Client: The target is the terminase small subunit from Staphylococcaceae: MIKLTPKQEKFVLGLIEGKSQRKAYIDAGYSTKGKSGEYLDKEASTLFKNRKVSGRYEKLRQEVAEQSKWTRPKAFEE

The starting antibody Fv is: VH: EVQLVESGGGLVQPGGSLRLSCAASGFTLRNLFMSWVRQAPGKGLEWVSVIHQDGDTIYADSVKGRFTISRHNSKNTLYLQMNSLRAEDTAVYYCARGKYYFDVWGQGTTVTVSS VL: DIVMTQSPSFLSASVGDRVTITCRASQGVDSDFLAWYQQKPGKAPKLLIYAASTLASGVPSRFSGSGSGTEFTLTISSLQPEDFATYYCQQHNDDGTTTFGQGTKLEIK

Co-folded model of the target and the binder:
Amino acid sequence: MIKLTPKQEKFVLGLIEGKSQRKAYIDAGYSTKGKSGEYLDKEASTLFKNRKVSGRYEKLRQEVAEQSKWTRPKAFEE
Amino acid sequence: EVQLVESGGGLVQPGGSLRLSCAASGFTLRNLFMSWVRQAPGKGLEWVSVIHQDGDTIYADSVKGRFTISRHNSKNTLYLQMNSLRAEDTAVYYCARGKYYFDVWGQGTTVTVSS
Amino acid sequence: DIVMTQSPSFLSASVGDRVTITCRASQGVDSDFLAWYQQKPGKAPKLLIYAASTLASGVPSRFSGSGSGTEFTLTISSLQPEDFATYYCQQHNDDGTTTFGQGTKLEIK
């Protein structure tokens, strides 16, 4: 079972919703103090390279795609 | 339906090159992990390479420096450029969706490297 | 590299039998990244189990997976005619690489 921190889980959920890595990272509550956008992009990329984080993302993408076969509105990405 | 279709396999001499293509339908390759896995005749599965959602790539040691994985998001197509081919590269090459486990596979394209 | 060794390499069984295939890793692996595949002759592999014990979509409940650390098992509780195939375990390592077991061929007795 994959266990994430609350911030990591919110980051993953933001990505599933279609946010950029930077926006998902900021919205999850990670610090932006004194950091450039390029620095935040690198931090978000590093977070996603954690295999527990990206493994959770991969699992949730599958669950979302399976549900969209039957119930999700057309506006959702597949 | 979700589908992957490989093409570009064939017969090539040692030292030659081939480019494999993998067309995806029913889902978008953008921002996904995508992999190549091969299987030599009568042998087991061997992972070859993965491309990350951000474009970063990882290769098996046996192909590092000779093979290049890439994708073209607008064509929804994954590629494997194979250079300096060797007899031991002879295999069926599968395109697969994923990095940690492979939940969608193509039917494969056959590469034969023979003098 | 992490070496995945399956046992047995070859198994002959009858319809209705309970079948267990073992996969041993040369060092500890994270069960969250351990998977099992079924492959029939001339066909691509099909995902059966991921995260050591989670059934993939559409896979019959007679398949189950368990294990942790260095030893993992795939069990078929009551073998069906369509289950005669080759089975592979697979792990994903922290270094970003992936290895498969050598395979277990399951044939009709």
């Amino acid at each position: 079972m994959i266990k994430l921190t609350p911030k990591q889980e919110k980051f993953v959920l933001g990505l599933i919703e279609g946010k950029s890595q930077r926006k998902a990272y900021i919205d999850a509550g990670y610090s932006t103090k004194g950091k450039s956008g390029e620095y935040l992009d690198k931090e978000a990329s590093t977070l996603f390279k954690n295999r527990k984080v990206s493994g959770r993302y991969e699992k949730l993408r599958q669950e979302v795609a399976e549900q969209s076969k039957w119930t999700r509105p057309k506006a959702f990405e597949e | 339906e979700v589908q992957l279709v490989e093409s570009g396999g064939g017969l090539v001499q040692p030292g030659g090159s081939l480019r494999l293509s993998c067309a995806a339908s029913g889902f978008t390759l953008r921002n996904l992990f995508m992999s190549w896995v091969r299987q030599a005749p009568g042998k087991g599965l061997e992972w070859v390479s993965v491309i990350h959602q951000d474009g970063d790539t990882i290769y098996a040691d046996s192909v590092k420096g000779r093979f290049t994985i890439s994708r073209h998001n607008s064509k929804n197509t994954l590629y494997l450029q194979m250079n300096s081919l060797r007899a031991e590269d002879t295999a069926v090459y599968y395109c697969a969706r994923g990095k940690y486990y492979f939940d969608v596979w193509g039917q494969g394209t056959t590469v034969t490297v023979s003098s | 590299d992490i070496v995945m060794t399956q046992s047995p390499s070859f198994l002959s069984a009858s319809v209705g039998d309970r079948v267990t295939i073992t996969c041993r890793a040369s060092q500890g692996v994270d069960s969250d990244f351990l998977a099992w595949y079924q492959q029939k002759p001339g066909k691509a592999p099909k995902l059966l189990i991921y995260a050591a014990s989670t059934l993939a979509s559409g896979v019959p409940s007679r398949f189950s997976g368990s294990g942790s650390g260095t030893e993992f098992t795939l069990t078929i509780s009551s073998l069906q005619p369509e289950d005669f195939a080759t089975y592979y375990c697979q792990q994903h390592n922290d270094d970003g690489t992936t290895t498969f077991g050598q395979g277990t061929k399951l044939e009709i007795k």

Consultant: Every structure and change in binding discussed here is a computed prediction, not a measurement.

Client: Numbering each chain sequentially, where does the mutant with H:Phe27→Leu, H:Gly98→Glu and L:Asp94→Glu land relative to the start?

Consultant: Below it in predicted binding, so the start remains the reference, our best design so far. In the light chain, L:Asp94 originally forms a salt bridge with target Arg51. In the heavy chain, H:Gly98 grazes target Glu58 and H:Phe27 has no stable contact. The mutant has no reliable pose, but a glutamate beside target Glu58 could be repelled.

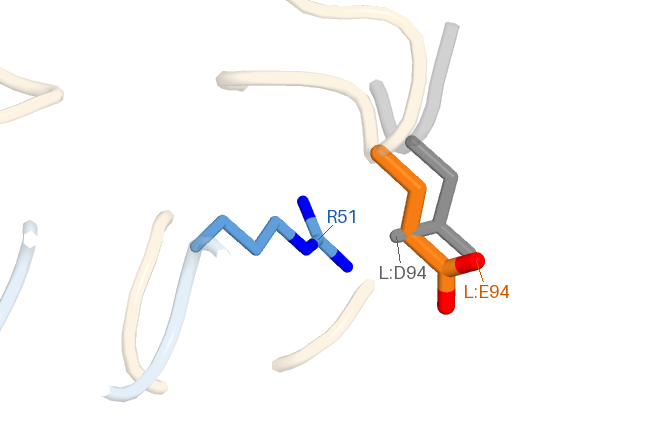
L:Asp94→Glu overlaid on the reference pose near target Arg51, with the old side chain gray, the new one orange and the target blue. Only one of the repeated predictions is pictured each time, with dashes for its possible hydrogen bonds; the description keeps to bonds found in a majority of the models.

Client: L:Asp32→Gln with L:Ser57→Gly: keep or toss?

Consultant: Toss; predicted binding worsens. L:Asp32 rests against target Ile2 and pairs with Lys52, while L:Ser57 only brushes target Glu66. The new contacts are uncertain. Neutral glutamine cannot preserve the salt bridge, a plausible cost, though the two mutations aren't separated.

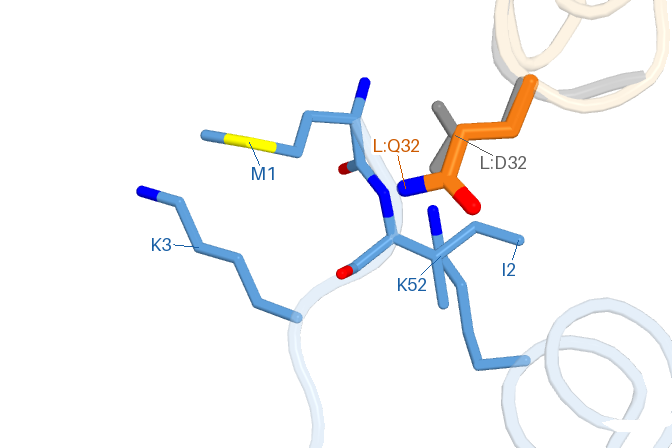
L:Asp32→Gln on the reference pose, with target Met1, Ile2, Lys3 and Lys52.

Client: Does combining H:Phe33→Trp, H:Gln53→Val and L:Asp32→Tyr enhance binding?

Consultant: No, it is predicted to reduce binding. In the reference, H:Phe33 and H:Gln53 both lie against target Phe48, and H:Phe33 also meets target Ser54. The mutant cannot be placed confidently. It may disturb that fit, and it again removes a negative charge facing target Lys52.

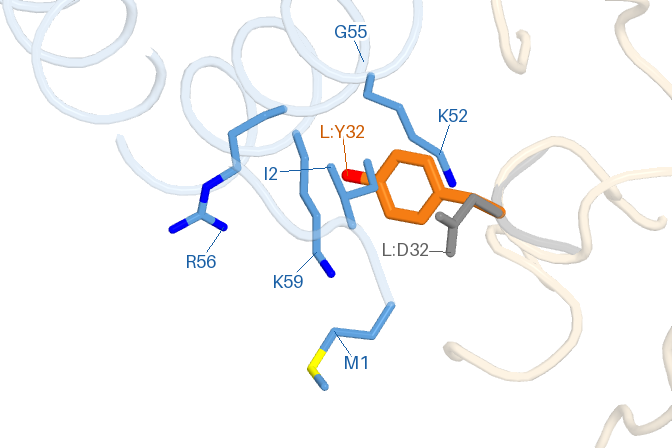
L:Asp32→Tyr on the reference pose, near target Ile2, Lys52 and Lys59.

Client: How does binding shift, if at all, with L:Asp30→Glu, L:Tyr50→Glu and L:Asp94→Glu?

Consultant: It shifts upward in the prediction, and this becomes the reference. Framework residue L:Tyr50 merely leans on target Lys59, whereas L:Glu50 forms a salt bridge with it. L:Glu94 keeps the bridge to target Arg51 and adds packing, but L:Glu30 loses the bridge to target Lys52.

The pose also moves. H:Val2 and H:Phe27 reach target Glu66, with H:Phe27 also meeting target Ala65, while H:Asp54 and H:Asp56 let go of target Lys49. Either the new charge pair or the repositioning could underlie the gain.

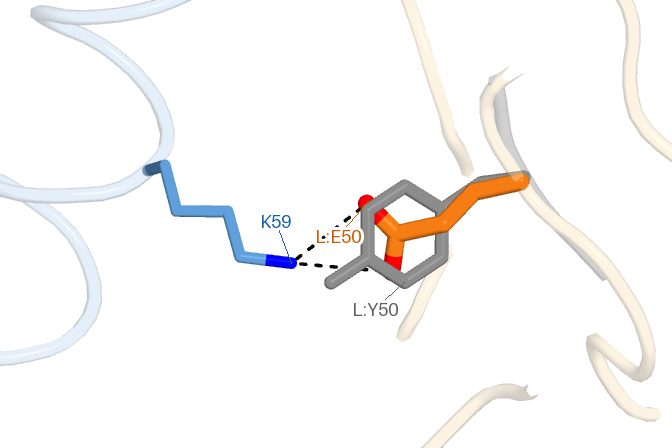
L:Tyr50→Glu beside target Lys59, with the old binder overlaid on the new pose.

Client: Do H:Gly26→Ala, H:Phe27→Ser and H:Arg97→Tyr together improve or worsen binding?

Consultant: They worsen it greatly, as modelled. In the reference, H:Gly26 makes a backbone hydrogen bond with target Trp70, and H:Phe27 covers target Ala65 and Glu66. H:Arg97, in CDR-H3, lies along target Gln62 and pairs with Glu66. No dependable pose emerges; removing both the ring and the positive charge probably loosens the hold on this end of the helix.

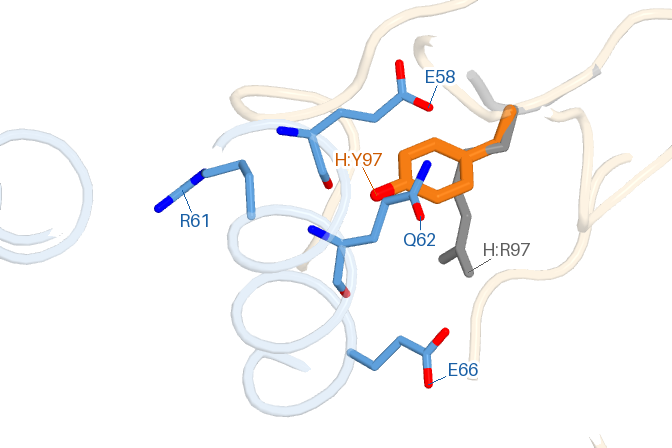
H:Arg97→Tyr on the reference pose, with target Glu58, Arg61, Gln62 and Glu66.

Client: Pick the word for binding with H:Tyr100→Phe and L:Glu94→Asp: stronger or weaker?

Consultant: Stronger, by prediction, so both carry forward. H:Phe100 gives up tyrosine's hydrogen bond to target Ser54, yet still packs against target Arg51, Ser54, Gly55 and Glu58 and keeps its backbone bond to Glu58. The hydroxyl therefore looks dispensable. The restored L:Asp94 retains the salt bridge to target Arg51 with less packing. These contacts don't explain the gain.

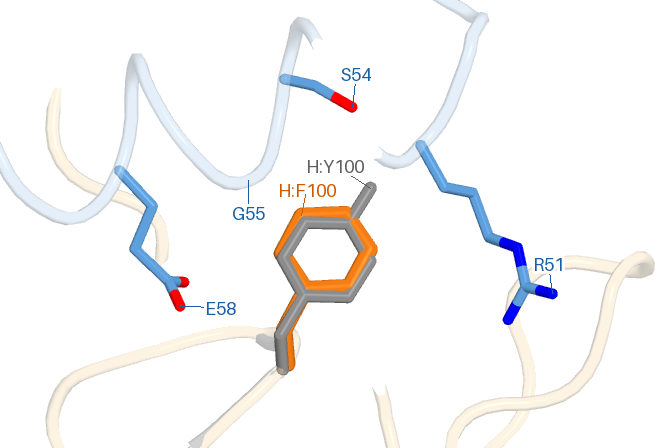
H:Tyr100→Phe among target Arg51, Ser54, Gly55 and Glu58.

Client: Where does H:Gly26→Thr with H:Arg97→Lys land relative to the reference?

Consultant: Far below it in predicted binding. H:Gly26 now only skims target Glu66 and Lys69, while H:Arg97 still engages target Gln62 and Glu66. The mutant's placement is uncertain. Lysine keeps the charge but lacks arginine's reach and broad hydrogen-bonding tip, and threonine may restrict a loop that needs glycine's flexibility.

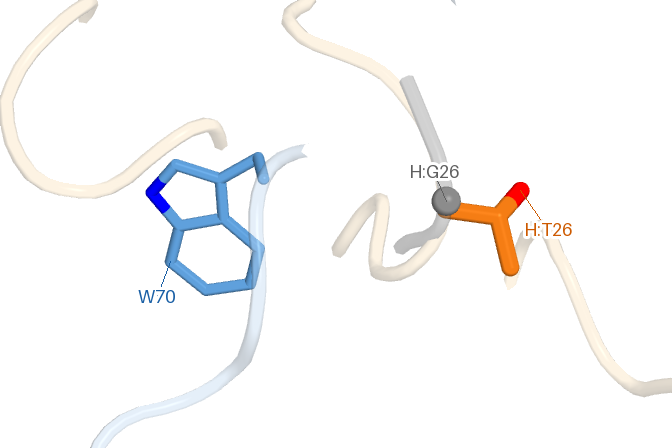
H:Gly26→Thr on the reference pose, near target Trp70.

Client: H:Gly26→Glu with H:Arg97→Lys: keep or toss?

Consultant: Toss; expected binding falls sharply, again without a trustworthy pose. The bridge from H:Arg97 to target Glu66 is at stake, and the new glutamate adds negative charge near that same acid. Since both lysine mutants also replace H:Gly26, neither position can take the blame alone.

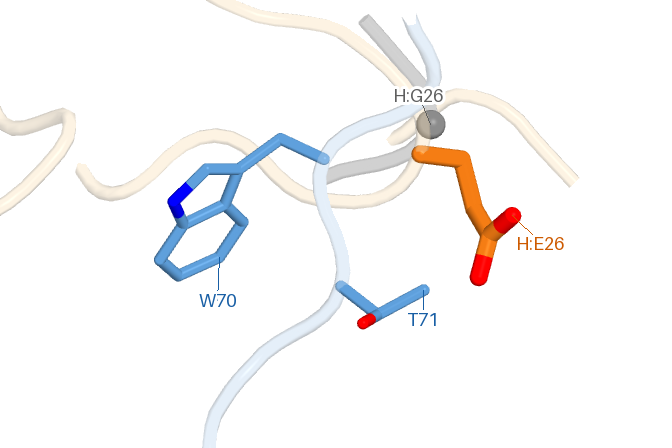
H:Gly26→Glu on the reference pose, near target Trp70 and Thr71.

Client: Does H:Phe33→Arg with H:Phe100→Trp enhance binding?

Consultant: No, it greatly reduces predicted binding. H:Phe33 sits against target Phe48 and Glu58, and H:Phe100 lies over target Gly55, where the absence of a side chain lets a ring approach the helix. The new contacts are unresolved. Tryptophan may be too bulky there, and arginine may be a poor substitute for an aromatic ring.

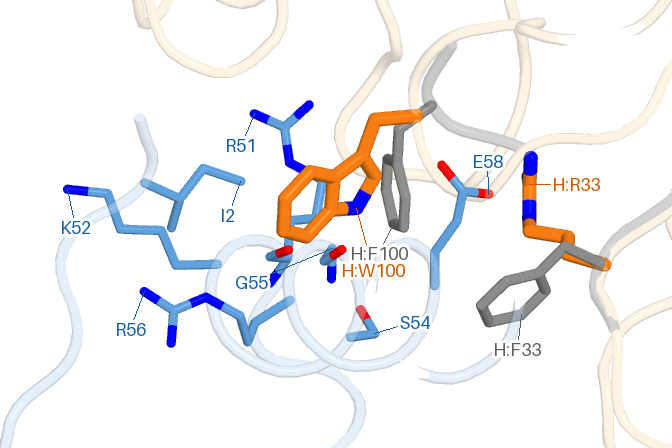
H:Phe100→Trp and H:Phe33→Arg on the reference pose, with target Arg51, Ser54, Gly55 and Glu58.

Client: How does binding shift with H:Thr28→Val and H:Gly98→His?

Consultant: Steeply downward, in the prediction. H:Thr28 bonds backbone to backbone with target Ala65, and H:Gly98 lightly contacts target Glu58 and Gln62. Valine could in principle keep a backbone bond, so crowding by histidine is a reasonable suspicion, but there is no reliable structure to support it.

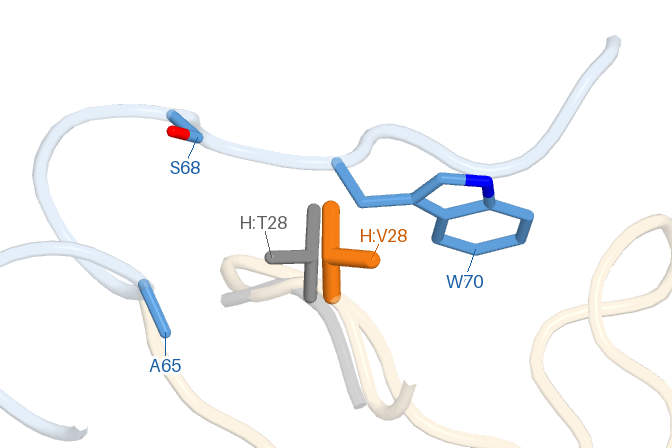
H:Thr28→Val on the reference pose, with target Ala65, Ser68 and Trp70.

Client: Does the mutant with H:Gly26→Tyr, H:Phe100→His and H:Asp103→Leu improve or worsen binding?

Consultant: It worsens computed binding substantially. H:His100 hydrogen-bonds to target Ser54 and Glu58 but loses phenylalanine's packing against target Arg51. H:Leu103 rests on target Gln62, which the aspartate hardly reaches, and H:Tyr26 finds no lasting partner. Elsewhere, H:Asp56 regains target Lys49, while H:Val2 and H:Phe27 leave the end of the helix. The added polar contacts apparently fail to repay the lost packing.

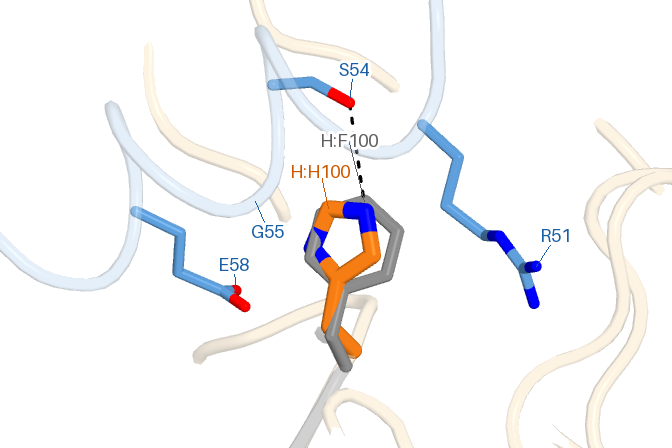
H:Phe100→His among target Arg51, Ser54, Gly55 and Glu58.

Client: Stronger or weaker with L:Glu30→Asp and L:His92→Trp?

Consultant: Much weaker, as predicted. L:Asp30 turns glancing contacts into salt bridges with target Arg51 and Lys52. L:Trp92 still lies against target Arg51, but histidine's side-chain and backbone hydrogen bonds to it disappear. That suggests precise hydrogen bonding around this arginine matters more than extra charge pairing.

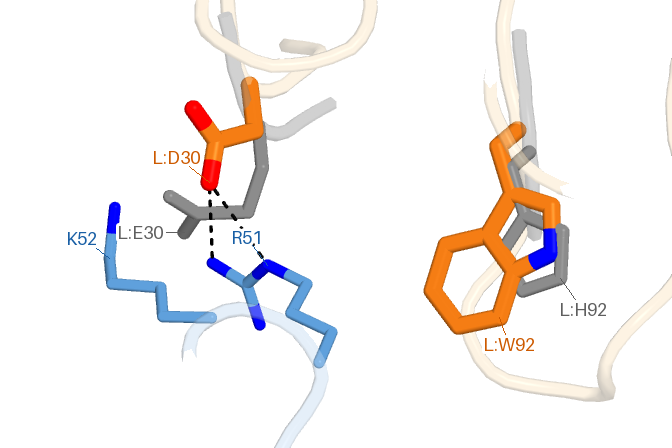
L:Glu30→Asp and L:His92→Trp beside target Arg51 and Lys52.

Client: Where does H:Leu32→Ser with H:Lys99→Ile land?

Consultant: Far below the reference in modelled binding. H:Leu32 nestles against target Arg61, Gln62 and Ala65, a patch that small, polar serine would probably cover poorly. H:Lys99 bonds to target Glu58 through its backbone, so its contacts say little about the effect of isoleucine. The mutant has no convincing pose.

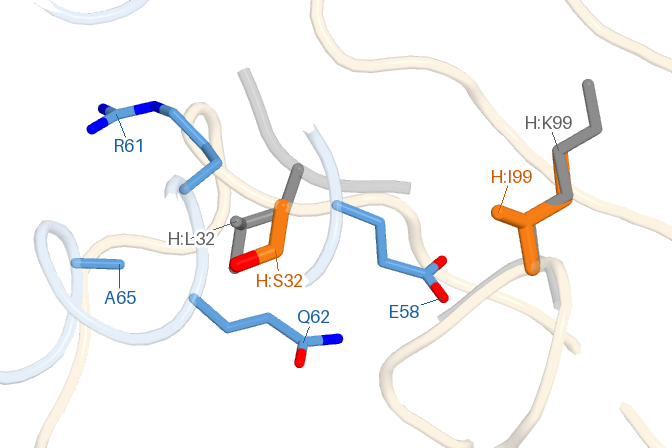
H:Leu32→Ser and H:Lys99→Ile on the reference pose, with target Glu58, Arg61, Gln62 and Ala65.

Client: H:Phe27→Leu with H:Tyr101→Arg: keep or toss?

Consultant: Toss; predicted binding worsens. H:Tyr101 only grazes target Ile2 and Glu58. Arginine gains a salt bridge to target Glu58 and a hydrogen bond to Gln62, but brings its positive charge against target Lys59. Meanwhile, H:Leu27 loses the ring's contacts with target Ala65 and Glu66. Repulsion, lost packing or both may outweigh the new bonds.

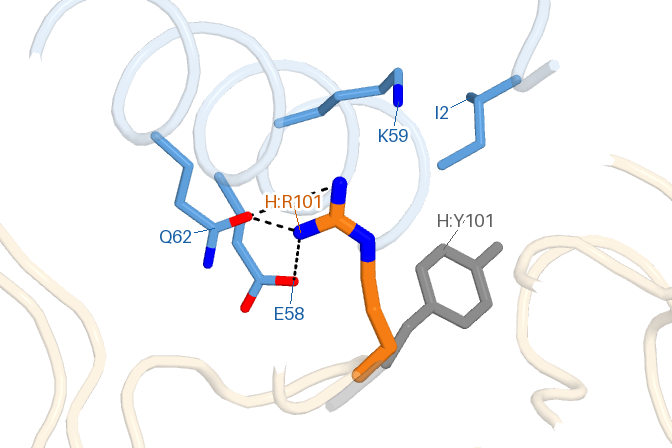
H:Tyr101→Arg with target Ile2, Glu58, Lys59 and Gln62.

Client: Does H:Arg97→Val with L:Asp32→Asn enhance binding?

Consultant: No, binding is expected to drop heavily. Each mutation neutralizes a salt-bridge partner: H:Arg97 for target Glu66, and L:Asp32 for target Lys52. The resulting contacts are uncertain, but the decline is consistent with those charge pairs helping to anchor the binder.

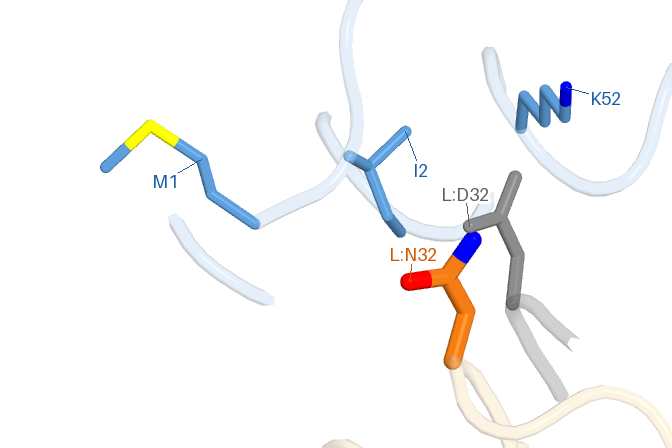
L:Asp32→Asn near target Met1, Ile2 and Lys52.

Client: How does binding shift with H:Asn31→Asp and L:Glu30→Asp?

Consultant: Upward in the prediction, making this the reference. H:Asn31 simply rests against target Arg61. Aspartate, nearly the same shape, keeps that contact and adds a salt bridge, along with a backbone hydrogen bond to target Tyr57. L:Asp30 recovers the bridge to target Lys52 that the longer glutamate misses. Both may contribute. Because L:Glu30→Asp is tolerated here, L:His92→Trp looks the likelier cause of the earlier loss.

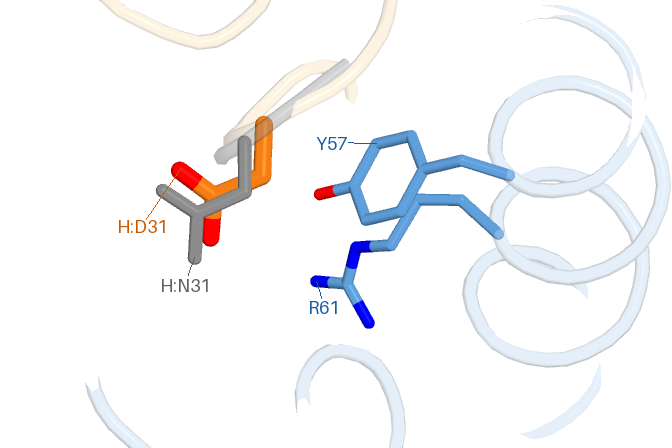
H:Asn31→Asp beside target Tyr57 and Arg61.

Client: Does H:Gln53→Ser with H:Phe100→Lys improve or worsen binding?

Consultant: It worsens predicted binding severely, leaving no credible pose. H:Gln53 contacts target Phe48 and Tyr57, which serine may be too short to reach. Lysine replaces the flat ring over target Gly55 with a flexible, positive side chain near target Arg51 and Lys52, plausibly trading packing for repulsion.

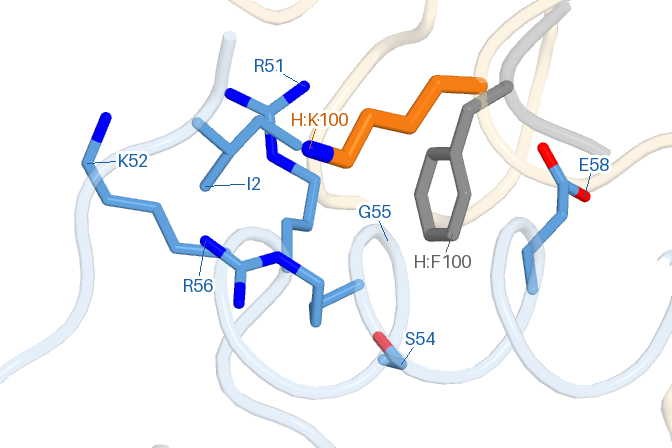
H:Phe100→Lys on the reference pose, with target Arg51, Lys52, Gly55 and Glu58.

Client: Which design comes out best overall?

Consultant: The reference carrying H:Asn31→Asp, H:Tyr100→Phe and L:Tyr50→Glu, with L:Asp30 and L:Asp94 back as they began. Its predicted binding is far better than the start's, and its interface is modelled confidently.

Its sequence is: VH: EVQLVESGGGLVQPGGSLRLSCAASGFTLRDLFMSWVRQAPGKGLEWVSVIHQDGDTIYADSVKGRFTISRHNSKNTLYLQMNSLRAEDTAVYYCARGKFYFDVWGQGTTVTVSS VL: DIVMTQSPSFLSASVGDRVTITCRASQGVDSDFLAWYQQKPGKAPKLLIEAASTLASGVPSRFSGSGSGTEFTLTISSLQPEDFATYYCQQHNDDGTTTFGQGTKLEIK

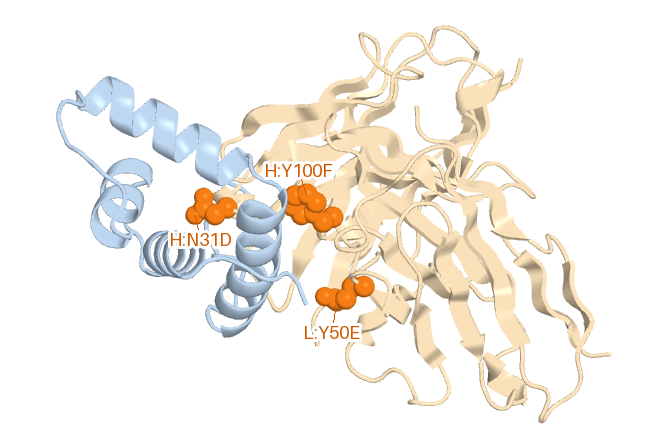
The whole final complex, with the target pale blue, the binder pale orange and side chains that differ from the start as orange spheres.

Client: What does this target want from a binder?

Consultant: The predictions favor acids facing its basic residues: L:Asp30 and L:Asp32 at target Lys52, L:Asp94 at target Arg51, L:Glu50 at target Lys59, and H:Asp31 at target Arg61. H:Arg97 supplies the opposite charge for target Glu66, and L:His92 offers hydrogen bonds to target Arg51.

They also favor snug nonpolar packing along the helical face: H:Phe33 at target Phe48, H:Phe100 over target Gly55, and H:Leu32 and H:Phe27 around target Ala65. The CDR-H3 backbone holds target Glu58.

They disfavor mutants that neutralize L:Asp32, replace H:Arg97 even with lysine, shrink H:Phe27 or H:Leu32, or add side chains at H:Gly26 or H:Gly98. The same goes for tryptophan replacing L:His92, tryptophan, histidine or lysine replacing H:Phe100, and positive charge beside target Lys59. Every mutant combines mutations, so these preferences for individual positions remain inferences.